User: What surface does my antibody Fv cover on the DUF1828 domain-containing protein from Vagococcus?

Target: MTYAELLLLSDHYDDEKEFLGDGYFRLRQKDGQHYELAYLKADACGTTSVNPQITVEVIDKKVRAVSLLDLFSTPVRNISESEATETLLEQELVALVLKFKAAKDL

Starting Fv: VH: EVKLEESGGGLVQPGGSMKLSCVASGFTFSKGFMNWVRQSPEKGLDWVAEILNKKNNYVTHYAESVKGRFTISRDDSKNSVYLQMNNLRPEDTGIYYCTPGARPLEYWGQGTLVTVSA VL: DVVMTQTPLSLPVSLGDQASISCRSSQSLLSSTGTTFLHWFLQKPGQSPKLLIYKVSNRASGVPERFSGSGSGTDFTLKISRVEAEDLGVYFCSQADYYPFTFGGGTKLEIK

A model of the two together, with the target as the first chain:
Amino acid sequence: MTYAELLLLSDHYDDEKEFLGDGYFRLRQKDGQHYELAYLKADACGTTSVNPQITVEVIDKKVRAVSLLDLFSTPVRNISESEATETLLEQELVALVLKFKAAKDL
Amino acid sequence: EVKLEESGGGLVQPGGSMKLSCVASGFTFSKGFMNWVRQSPEKGLDWVAEILNKKNNYVTHYAESVKGRFTISRDDSKNSVYLQMNNLRPEDTGIYYCTPGARPLEYWGQGTLVTVSA
Amino acid sequence: DVVMTQTPLSLPVSLGDQASISCRSSQSLLSSTGTTFLHWFLQKPGQSPKLLIYKVSNRASGVPERFSGSGSGTDFTLKISRVEAEDLGVYFCSQADYYPFTFGGGTKLEIK
């Protein structure tokens, strides 16, 4: 994902989750360099669980996936950035971004 | 209806300073990104600066040719964006437009003319 | 910086002709997520630029169907199927995929 695409999504999504179709979407800035993109589904406890939440880091206008949390999957996934996970994290980020774009026809 | 009204342009000598203003209406200003774009016969259309919204910590971006000399700012309570221009040069001459939106710079004002001439 | 090159610089036409304007970027605007911020504007004499086409192929509100955009990567095209008098002016392409945002030099559409 490019920085331009991240800013496009940040213009269309809020840090409060929004129901669109069959799940919830959230995009929030954690700090000056980190954003969280999340898709959430209703769980059995009457709350919502991330499926997934991906944290990206922005340095010099470049976007990089640094972690993934999925509390809806079985087993749950908690993936940190490493040489072994870099490709997986980027693939999951692409999939999540496409979901965000499709939900608002972006 | 989106309206953008730029003001503050005029004639200034090289090395001088000037502050442009733009008042906007017809959209949720506080959620928009704001830009300045200039136009001259010599250089055509030339992006100058961007300021993001509050959610994005009002982060600013500048064209290299103006970095360190120009400062973009905004006042969401007044639906206004500003461009403070210092150490002006003849190549800064042009019509300055303010434009909202993340991409594609959808709405443009009438512009305000800045002339930098000895 | 991404340099945007438009051809031709001037395009003389007769009313009713098809017109085609080319825009080339100095680097690819392809994205793995499929978003390309390549836009087209029309500036009529004495007016500010107005958005015609955004994100390669999407017509802005109120833009007639005779305007179409296409392209990918580095090569992009604006087509006008039948030129009308109201279409005359200067056309600009732009990219907002990378900072700084950059514009083409313009193509003047004028009567033969």
């Amino acid at each position: 994902m490019t920085y331009a695409e991240l800013l496009l999504l940040s213009d269309h999504y809020d840090d409060e989750k929004e129901f669109l179709g069959d799940g919830y979407f959230r995009l929030r800035q954690k700090d000056g360099q980190h954003y969280e993109l999340a898709y959430l589904k209703a769980d059995a406890c009457g709350t919502t669980s991330v499926n997934p939440q991906i944290t990206v880091e922005v340095i010099d206008k470049k976007v990089r996936a640094v972690s993934l949390l999925d509390l809806f999957s079985t087993p749950v996934r908690n993936i940190s950035e490493s040489e072994a996970t870099e490709t997986l994290l980027e693939q999951e980020l692409v999939a999540l971004v496409l979901k965000f774009k499709a939900a608002k026809d972006l | 209806e989106v309206k953008l009204e730029e003001s503050g342009g005029g004639l200034v000598q090289p090395g001088g300073s000037m502050k442009l203003s733009c008042v906007a209406s017809g959209f949720t200003f506080s959620k928009g990104f704001m830009n300045w774009v200039r136009q001259s016969p010599e250089k055509g259309l030339d992006w100058v600066a961007e300021i993001l919204n509050k959610k994005n910590n009002y982060v600013t971006h500048y064209a290299e040719s103006v970095k360190g000399r120009f400062t973009i700012s905004r006042d969401d309570s007044k639906n206004s964006v500003y461009l403070q221009m210092n150490n002006l040069r003849p190549e800064d001459t042009g019509i300055y437009y303010c434009t909202p939106g993340a991409r594609p710079l959808e709405y443009w004002g009438q512009g305000t003319l800045v002339t930098v001439s000895a | 910086d991404v340099v945007m090159t438009q051809t031709p610089l001037s395009l003389p036409v007769s009313l009713g002709d098809q017109a085609s304007i080319s825009c080339r970027s100095s680097q690819s605007l392809l994205s793995s997520t499929g978003t390309t911020f390549l836009h087209w504007f029309l500036q009529k004499p004495g007016q500010s630029p107005k958005l015609l086409i955004y994100k390669v192929s999407n017509r802005a509100s109120g833009v007639p169907e005779r305007f179409s955009g296409s392209g990918s990567g580095t090569d992009f095209t604006l087509k006008i199927s039948r030129v009308e008098a109201e279409d005359l002016g200067v056309y600009f392409c732009s990219q907002a995929d990378y900072y700084p945002f950059t514009f083409g030099g313009g193509t003047k559409l004028e009567i033969k």

Reply: It covers a largely helical patch: target Y3 through D11, with V94, V97 and K101 on one flank and Q29, Y35 and K61 on the other. All structures and binding outcomes here are computed predictions, not measurements. Numbering runs sequentially along each chain, without an antibody numbering scheme.

User: So if I introduce light-chain S31T+F37L, does binding go down?

Reply: No, predicted binding goes up, and this mutant becomes the baseline. In CDR-L1, S31 hydrogen-bonds to target E5, and F37 rests against target A4, E5 and L8. T31 only grazes target T2 and E5, and L37 only A4. These thinner contacts do not explain the gain.

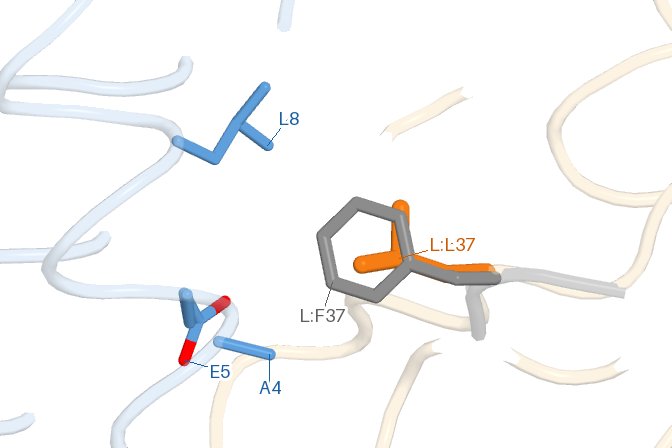
Light-chain F37L near target A4, E5 and L8, with the old side chain gray, the new one orange and target residues blue. Only one of the repeated predictions is pictured each time, with dashes for its possible hydrogen bonds; a bond that most other predictions lack is treated as absent in the text.

User: Would heavy-chain F33W + light-chain Y99E likely compromise the hold on the target?

Reply: Yes, severely, and no reliable pose is predicted. Heavy-chain F33 lies against target L7, and light-chain Y99 against target Y3 and K61. Tryptophan may crowd the first site, while glutamate removes aromatic packing from the second.

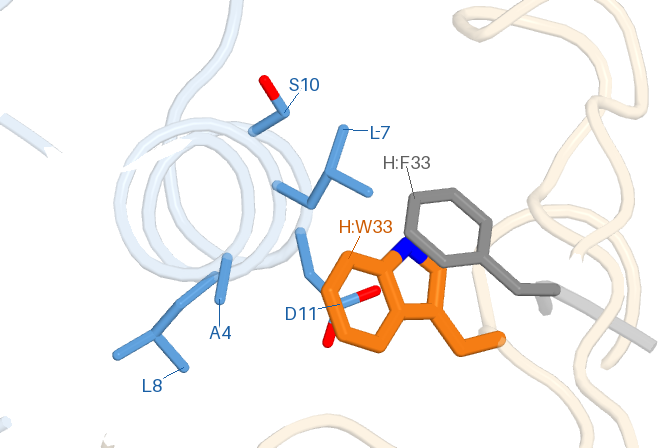
Heavy-chain F33W near target L7, S10 and D11.

User: Does the light-chain T33D+T35A mutant hold on more tightly?

Reply: Seemingly not; its predicted grip loosens sharply, and its placement is uncertain. Both CDR-L1 threonines hydrogen-bond to target E5 and K101 in the baseline. Aspartate could repel E5, and alanine has no hydroxyl to offer.

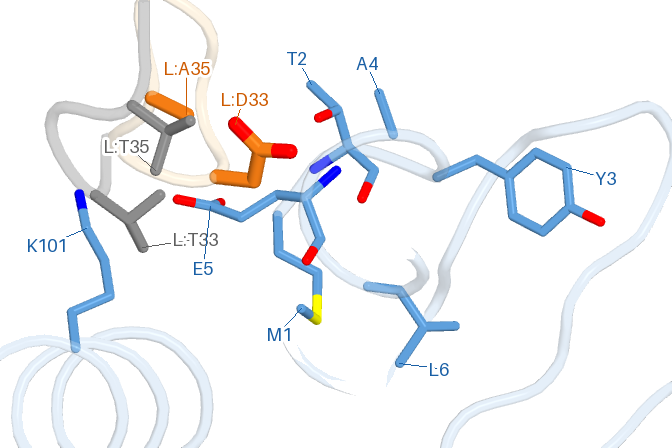
Light-chain T33D+T35A laid onto the baseline pose, near target E5 and K101.

User: If I introduce light-chain D97T+Y99F, does binding go down?

Reply: Yes, predicted binding drops steeply. In CDR-L3, T97 turns a faint contact with target T2 into a backbone hydrogen bond, and F99 adds target L7 to Y3 and K61. However, heavy-chain L52 leaves target L7, and heavy-chain K55 and N56 lose bonds to target S10 and Y35. Those CDR-H2 losses may outweigh the gains.

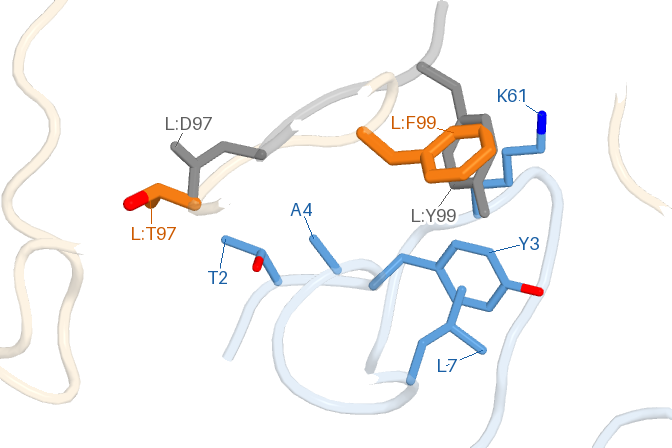
Light-chain D97T+Y99F near target T2, Y3, L7 and K61.

User: Would heavy-chain P104W + light-chain D97T likely compromise the hold?

Reply: Yes, the predicted hold is far weaker, with no dependable pose. Heavy-chain P104 has no lasting target contact, and light-chain D97 merely brushes target T2 and A4, so contacts explain little. The proline might support the shape of CDR-H3.

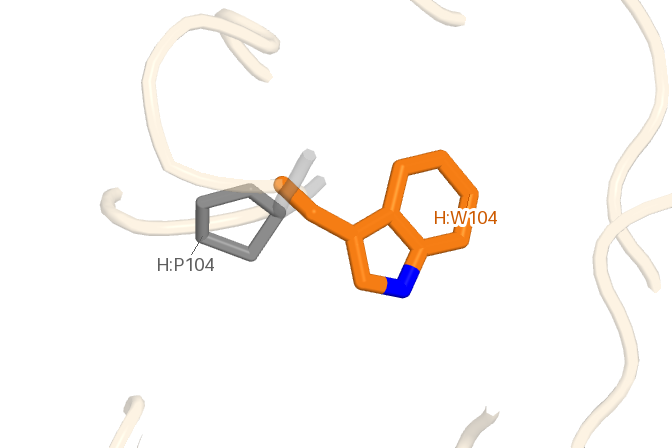
Heavy-chain P104W, with no target residue close enough to draw.

User: Does heavy-chain L52P + light-chain T33I hold on more tightly?

Reply: Seemingly not; the modelled grip loosens greatly. Heavy-chain P52 gives up leucine's contact with target L7. Light-chain I33 still meets target V94, V97 and K101, but touches E5 without threonine's hydrogen bond. Either loss could matter, as could lost packing against target K61.

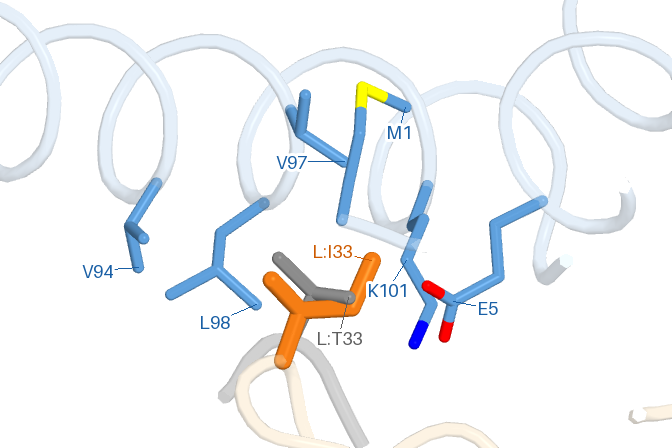
Light-chain T33I near target E5, V94, V97 and K101.

User: If I introduce heavy-chain K31R + light-chain T35K, does binding go down?

Reply: Yes, computed binding falls a long way, leaving the pose unresolved. Heavy-chain K31 hardly reaches target D11, whereas light-chain T35 bonds to both target E5 and K101. A long lysine could break that bridge and repel K101.

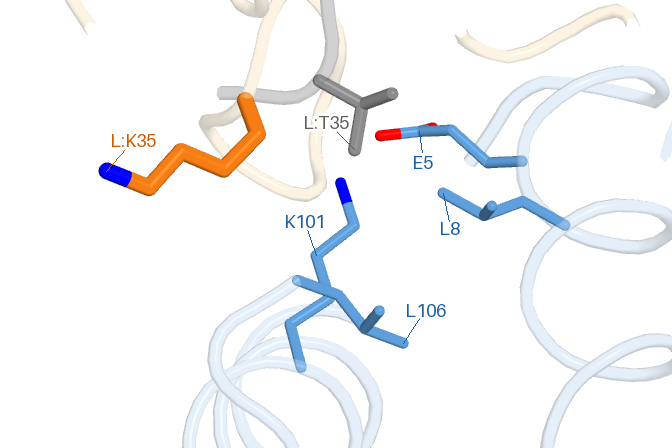
Light-chain T35K near target E5, L8, K101 and L106.

User: Would light-chain G34T+Y99F likely compromise the hold?

Reply: Yes, a large loss is predicted. T34 loses glycine's faint contact with target K101, while F99 again adds target L7. Elsewhere, the bond from heavy-chain N56 to target Y35 disappears, and light-chain T33 leaves target V94. Replacing a flexible glycine may distort CDR-L1, though Y99F could also contribute.

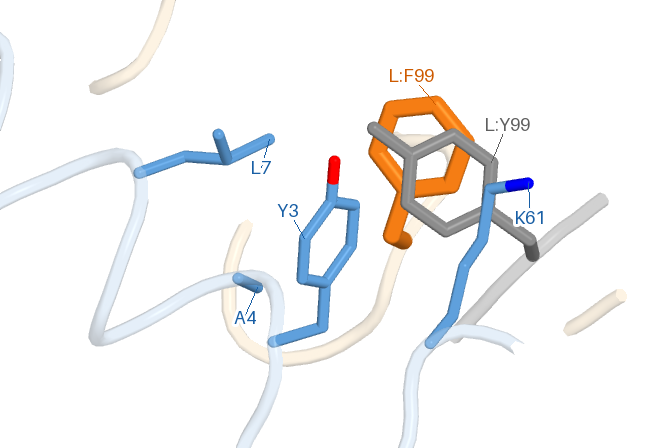
Light-chain Y99F near target Y3, A4, L7 and K61.

User: Does the heavy-chain N56Q+A102R mutant hold on more tightly?

Reply: Seemingly not; its predicted grip loosens. Q56 keeps the hydrogen bond to target Y35, leans on that ring and also bonds to target S10. R102 reaches target L7, where alanine has no stable contact. The added contacts leave the decline unexplained.

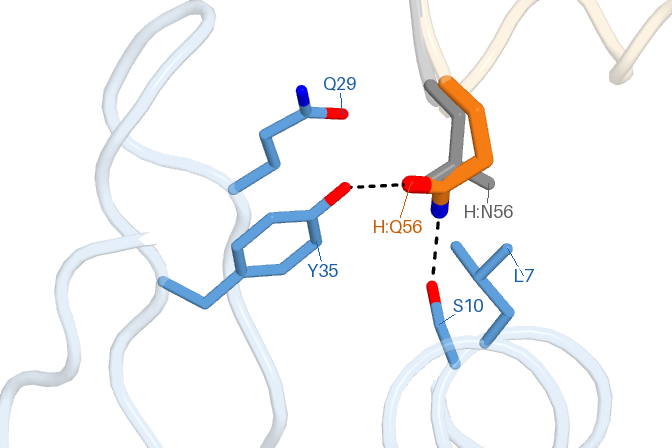
Heavy-chain N56Q near target L7, S10, Q29 and Y35.

User: So if I introduce light-chain T35S+Y99F, does binding go down?

Reply: Yes, it is predicted to drop sharply. S35 keeps the bond to target K101 but lets go of E5, and light-chain T33 loses its backbone bond to K101. F99 picks up target L7 again, which apparently cannot compensate.

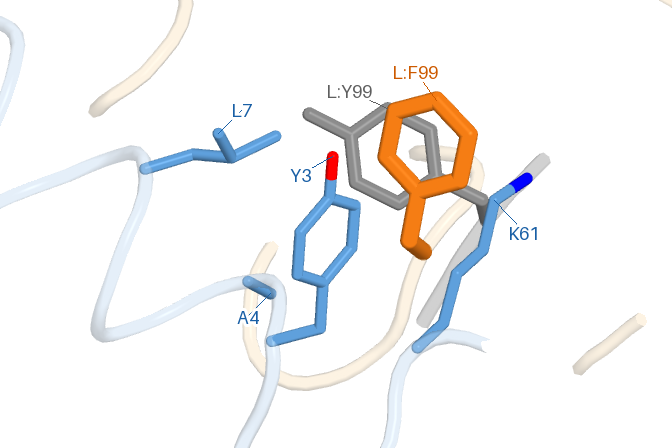
Light-chain Y99F near target Y3, L7 and K61, with the old binder laid onto the new pose.

User: Would light-chain T35S+K55M likely compromise the hold?

Reply: Yes, the expected hold is much weaker. S35 touches target E5 but no longer hydrogen-bonds to it. M55 in CDR-L2 only skims target L106, as lysine does, plus L8. Both serine mutants lose the E5 bond, suggesting that threonine's methyl group helps aim its hydroxyl.

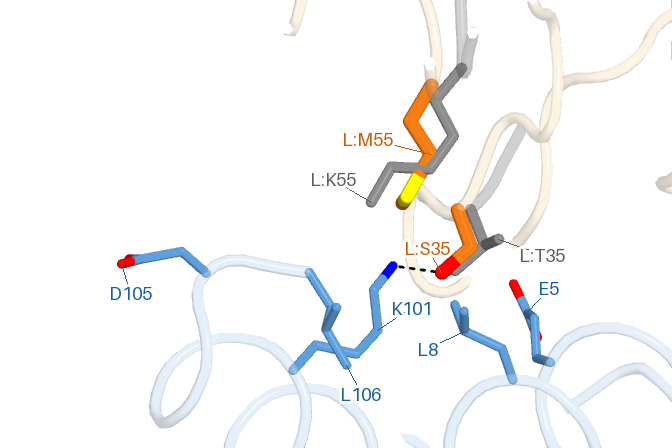
Light-chain T35S+K55M near target E5, L8, K101 and L106.

User: Does heavy-chain A102P + light-chain K55R hold on more tightly?

Reply: Seemingly yes; predicted binding improves, and both mutations join the baseline. Heavy-chain P102 settles against target L8 and D11, where alanine makes no consistent contact. Light-chain R55 packs against target L106 and bonds to the backbone of D105. Heavy-chain K55 also gains a salt bridge to target D15. Proline's rigidity, arginine's reach or both may help.

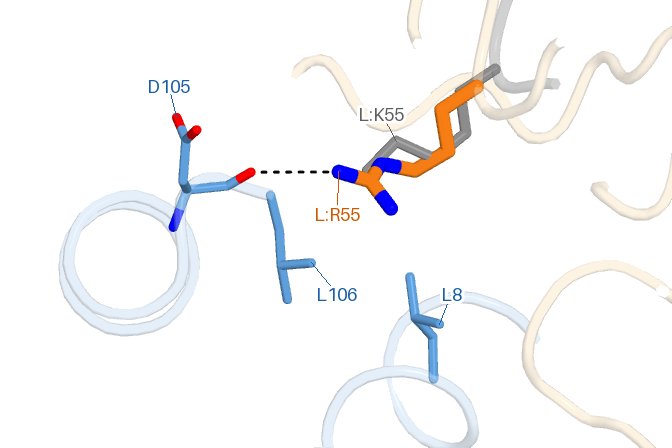
Light-chain K55R near target L8, D105 and L106.

User: If I introduce heavy-chain R103L + light-chain L37W, does binding go down?

Reply: Yes, modelled binding drops heavily, and no trustworthy pose emerges. In the baseline, heavy-chain R103 lies against target H12, and light-chain L37 grazes target A4 and L8. Leucine removes a positive charge near an acidic stretch, and tryptophan may be too bulky beside the helix.

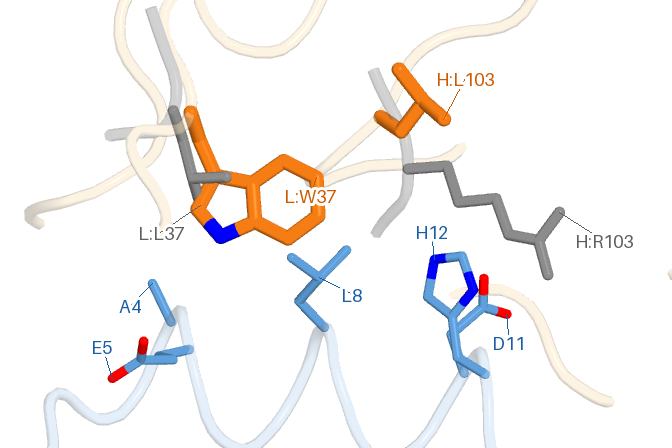
Heavy-chain R103L + light-chain L37W laid onto the baseline pose, near target A4, L8, D11 and H12.

User: Would heavy-chain P102A + light-chain D97T likely compromise the hold?

Reply: Yes, the predicted hold weakens greatly. Heavy-chain A102 trades proline's packing against target L8 and D11 for a glancing touch of D11, and heavy-chain K55 loses its links to target D15 and L27. Light-chain T97 again makes a backbone bond to target T2. Proline may matter, but every mutant carrying D97T fares poorly too.

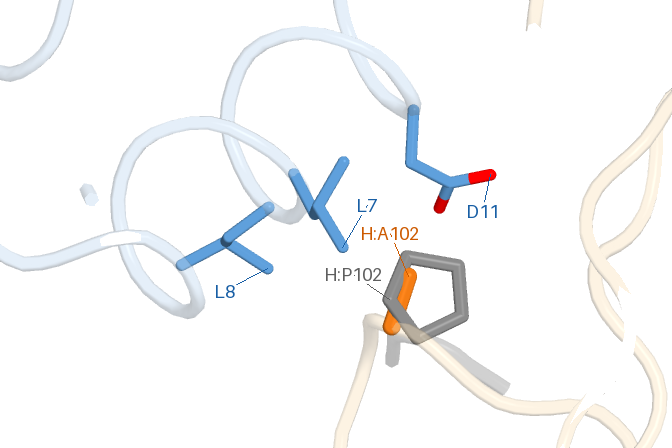
Heavy-chain P102A near target L7, L8 and D11.

User: Does heavy-chain L52S + light-chain T35L hold on more tightly?

Reply: Seemingly not; the computed grip is far looser, and the Fv cannot be placed reliably. Serine shrinks the hydrophobic surface that heavy-chain L52 offers target L7, and leucine cannot reproduce the hydroxyl bonding of light-chain T35 beside target E5 and K101.

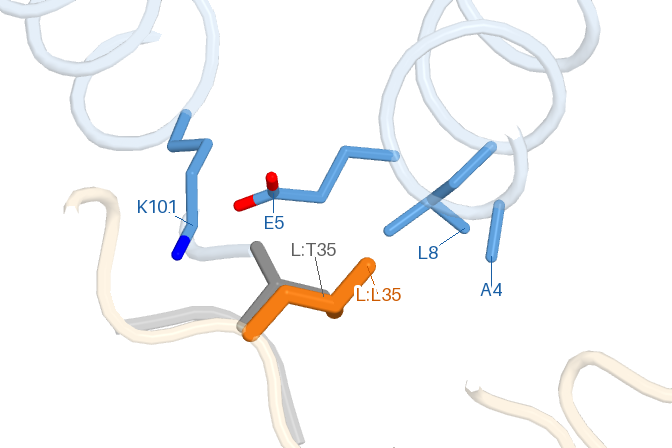
Light-chain T35L near target A4, E5, L8 and K101.

User: If I introduce heavy-chain F33D+N56H, does binding go down?

Reply: No, predicted binding goes up, making this the baseline. H56 keeps asparagine's bonding and packing with target Y35 and adds target L7. D33 gives up phenylalanine's L7 contact and sits near target D11, a normally unfavorable pairing of like charges. Histidine may compensate by taking over L7, but neither mutation appears alone.

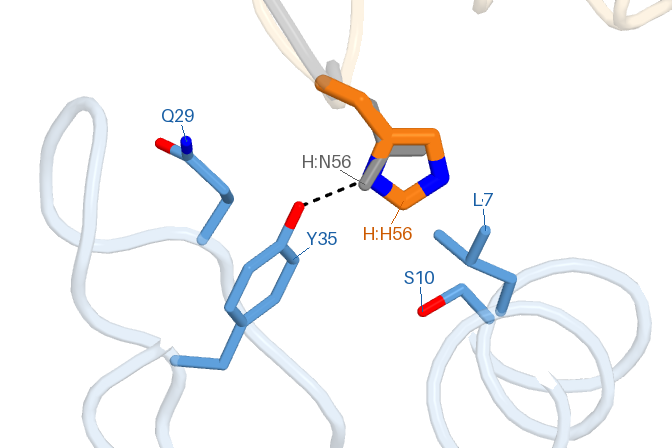
Heavy-chain N56H near target L7, S10, Q29 and Y35.

User: Would light-chain S32E+Y98V likely compromise the hold?

Reply: Unlikely; the predicted hold stays about the same, so the baseline stands. E32 rests against target V94, which serine only brushes, while V98 loses a marginal contact with target T2. Both positions may be tolerant, or their effects may cancel.

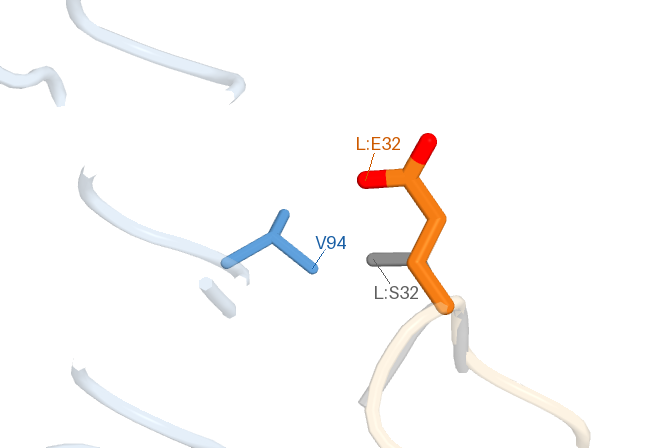
Light-chain S32E near target V94.

User: Which design comes out best overall?

Reply: The one carrying heavy-chain F33D+N56H+A102P and light-chain S31T+F37L+K55R. It is predicted to bind far better than the start, with a confidently modelled interface.

Its sequence: VH: EVKLEESGGGLVQPGGSMKLSCVASGFTFSKGDMNWVRQSPEKGLDWVAEILNKKHNYVTHYAESVKGRFTISRDDSKNSVYLQMNNLRPEDTGIYYCTPGPRPLEYWGQGTLVTVSA VL: DVVMTQTPLSLPVSLGDQASISCRSSQSLLTSTGTTLLHWFLQKPGQSPKLLIYRVSNRASGVPERFSGSGSGTDFTLKISRVEAEDLGVYFCSQADYYPFTFGGGTKLEIK

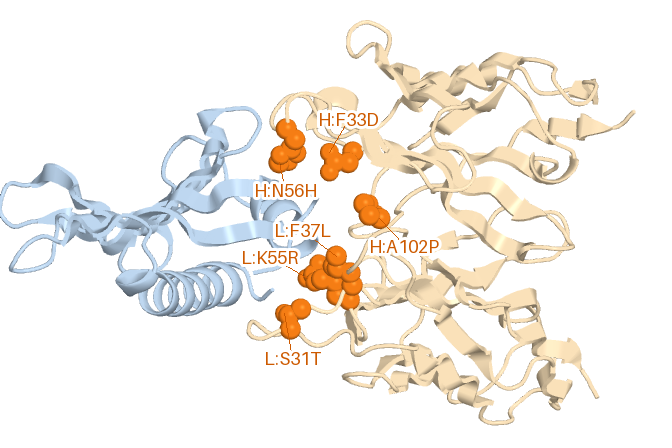
The whole final complex, with the target pale blue, the binder pale orange and side chains that differ from the start as orange spheres.

User: What does this target want from a binder?

Reply: The predictions favor threonines at light-chain 33 and 35, bonding to target E5 and K101, with glycine between them. T33 also covers hydrophobic target V94, V97 and L98. Around target L7 and Y35, they favor heavy-chain L52 for hydrophobic packing and H56 for a ring that can hydrogen-bond. Aromatic light-chain Y99 and heavy-chain H61 cover target Y3 and K61.

Positive heavy-chain K55 and R103 form salt bridges with target D15 and D11, respectively, in the final model. Heavy-chain P102 with light-chain R55 is also favored, as is light-chain T31 with L37.

Because the mutations come in pairs, individual preferences remain inferences. The predictions argue against replacing light-chain T33, T35 or Y99 or heavy-chain L52, even through changes as mild as T35S or Y99F. They also disfavor light-chain D97T and tryptophan at heavy-chain 33 or 104 or light-chain 37. Extra contacts alone do not ensure better predicted binding, so preserve the hydrogen bonds on both flanks when adding packing between them.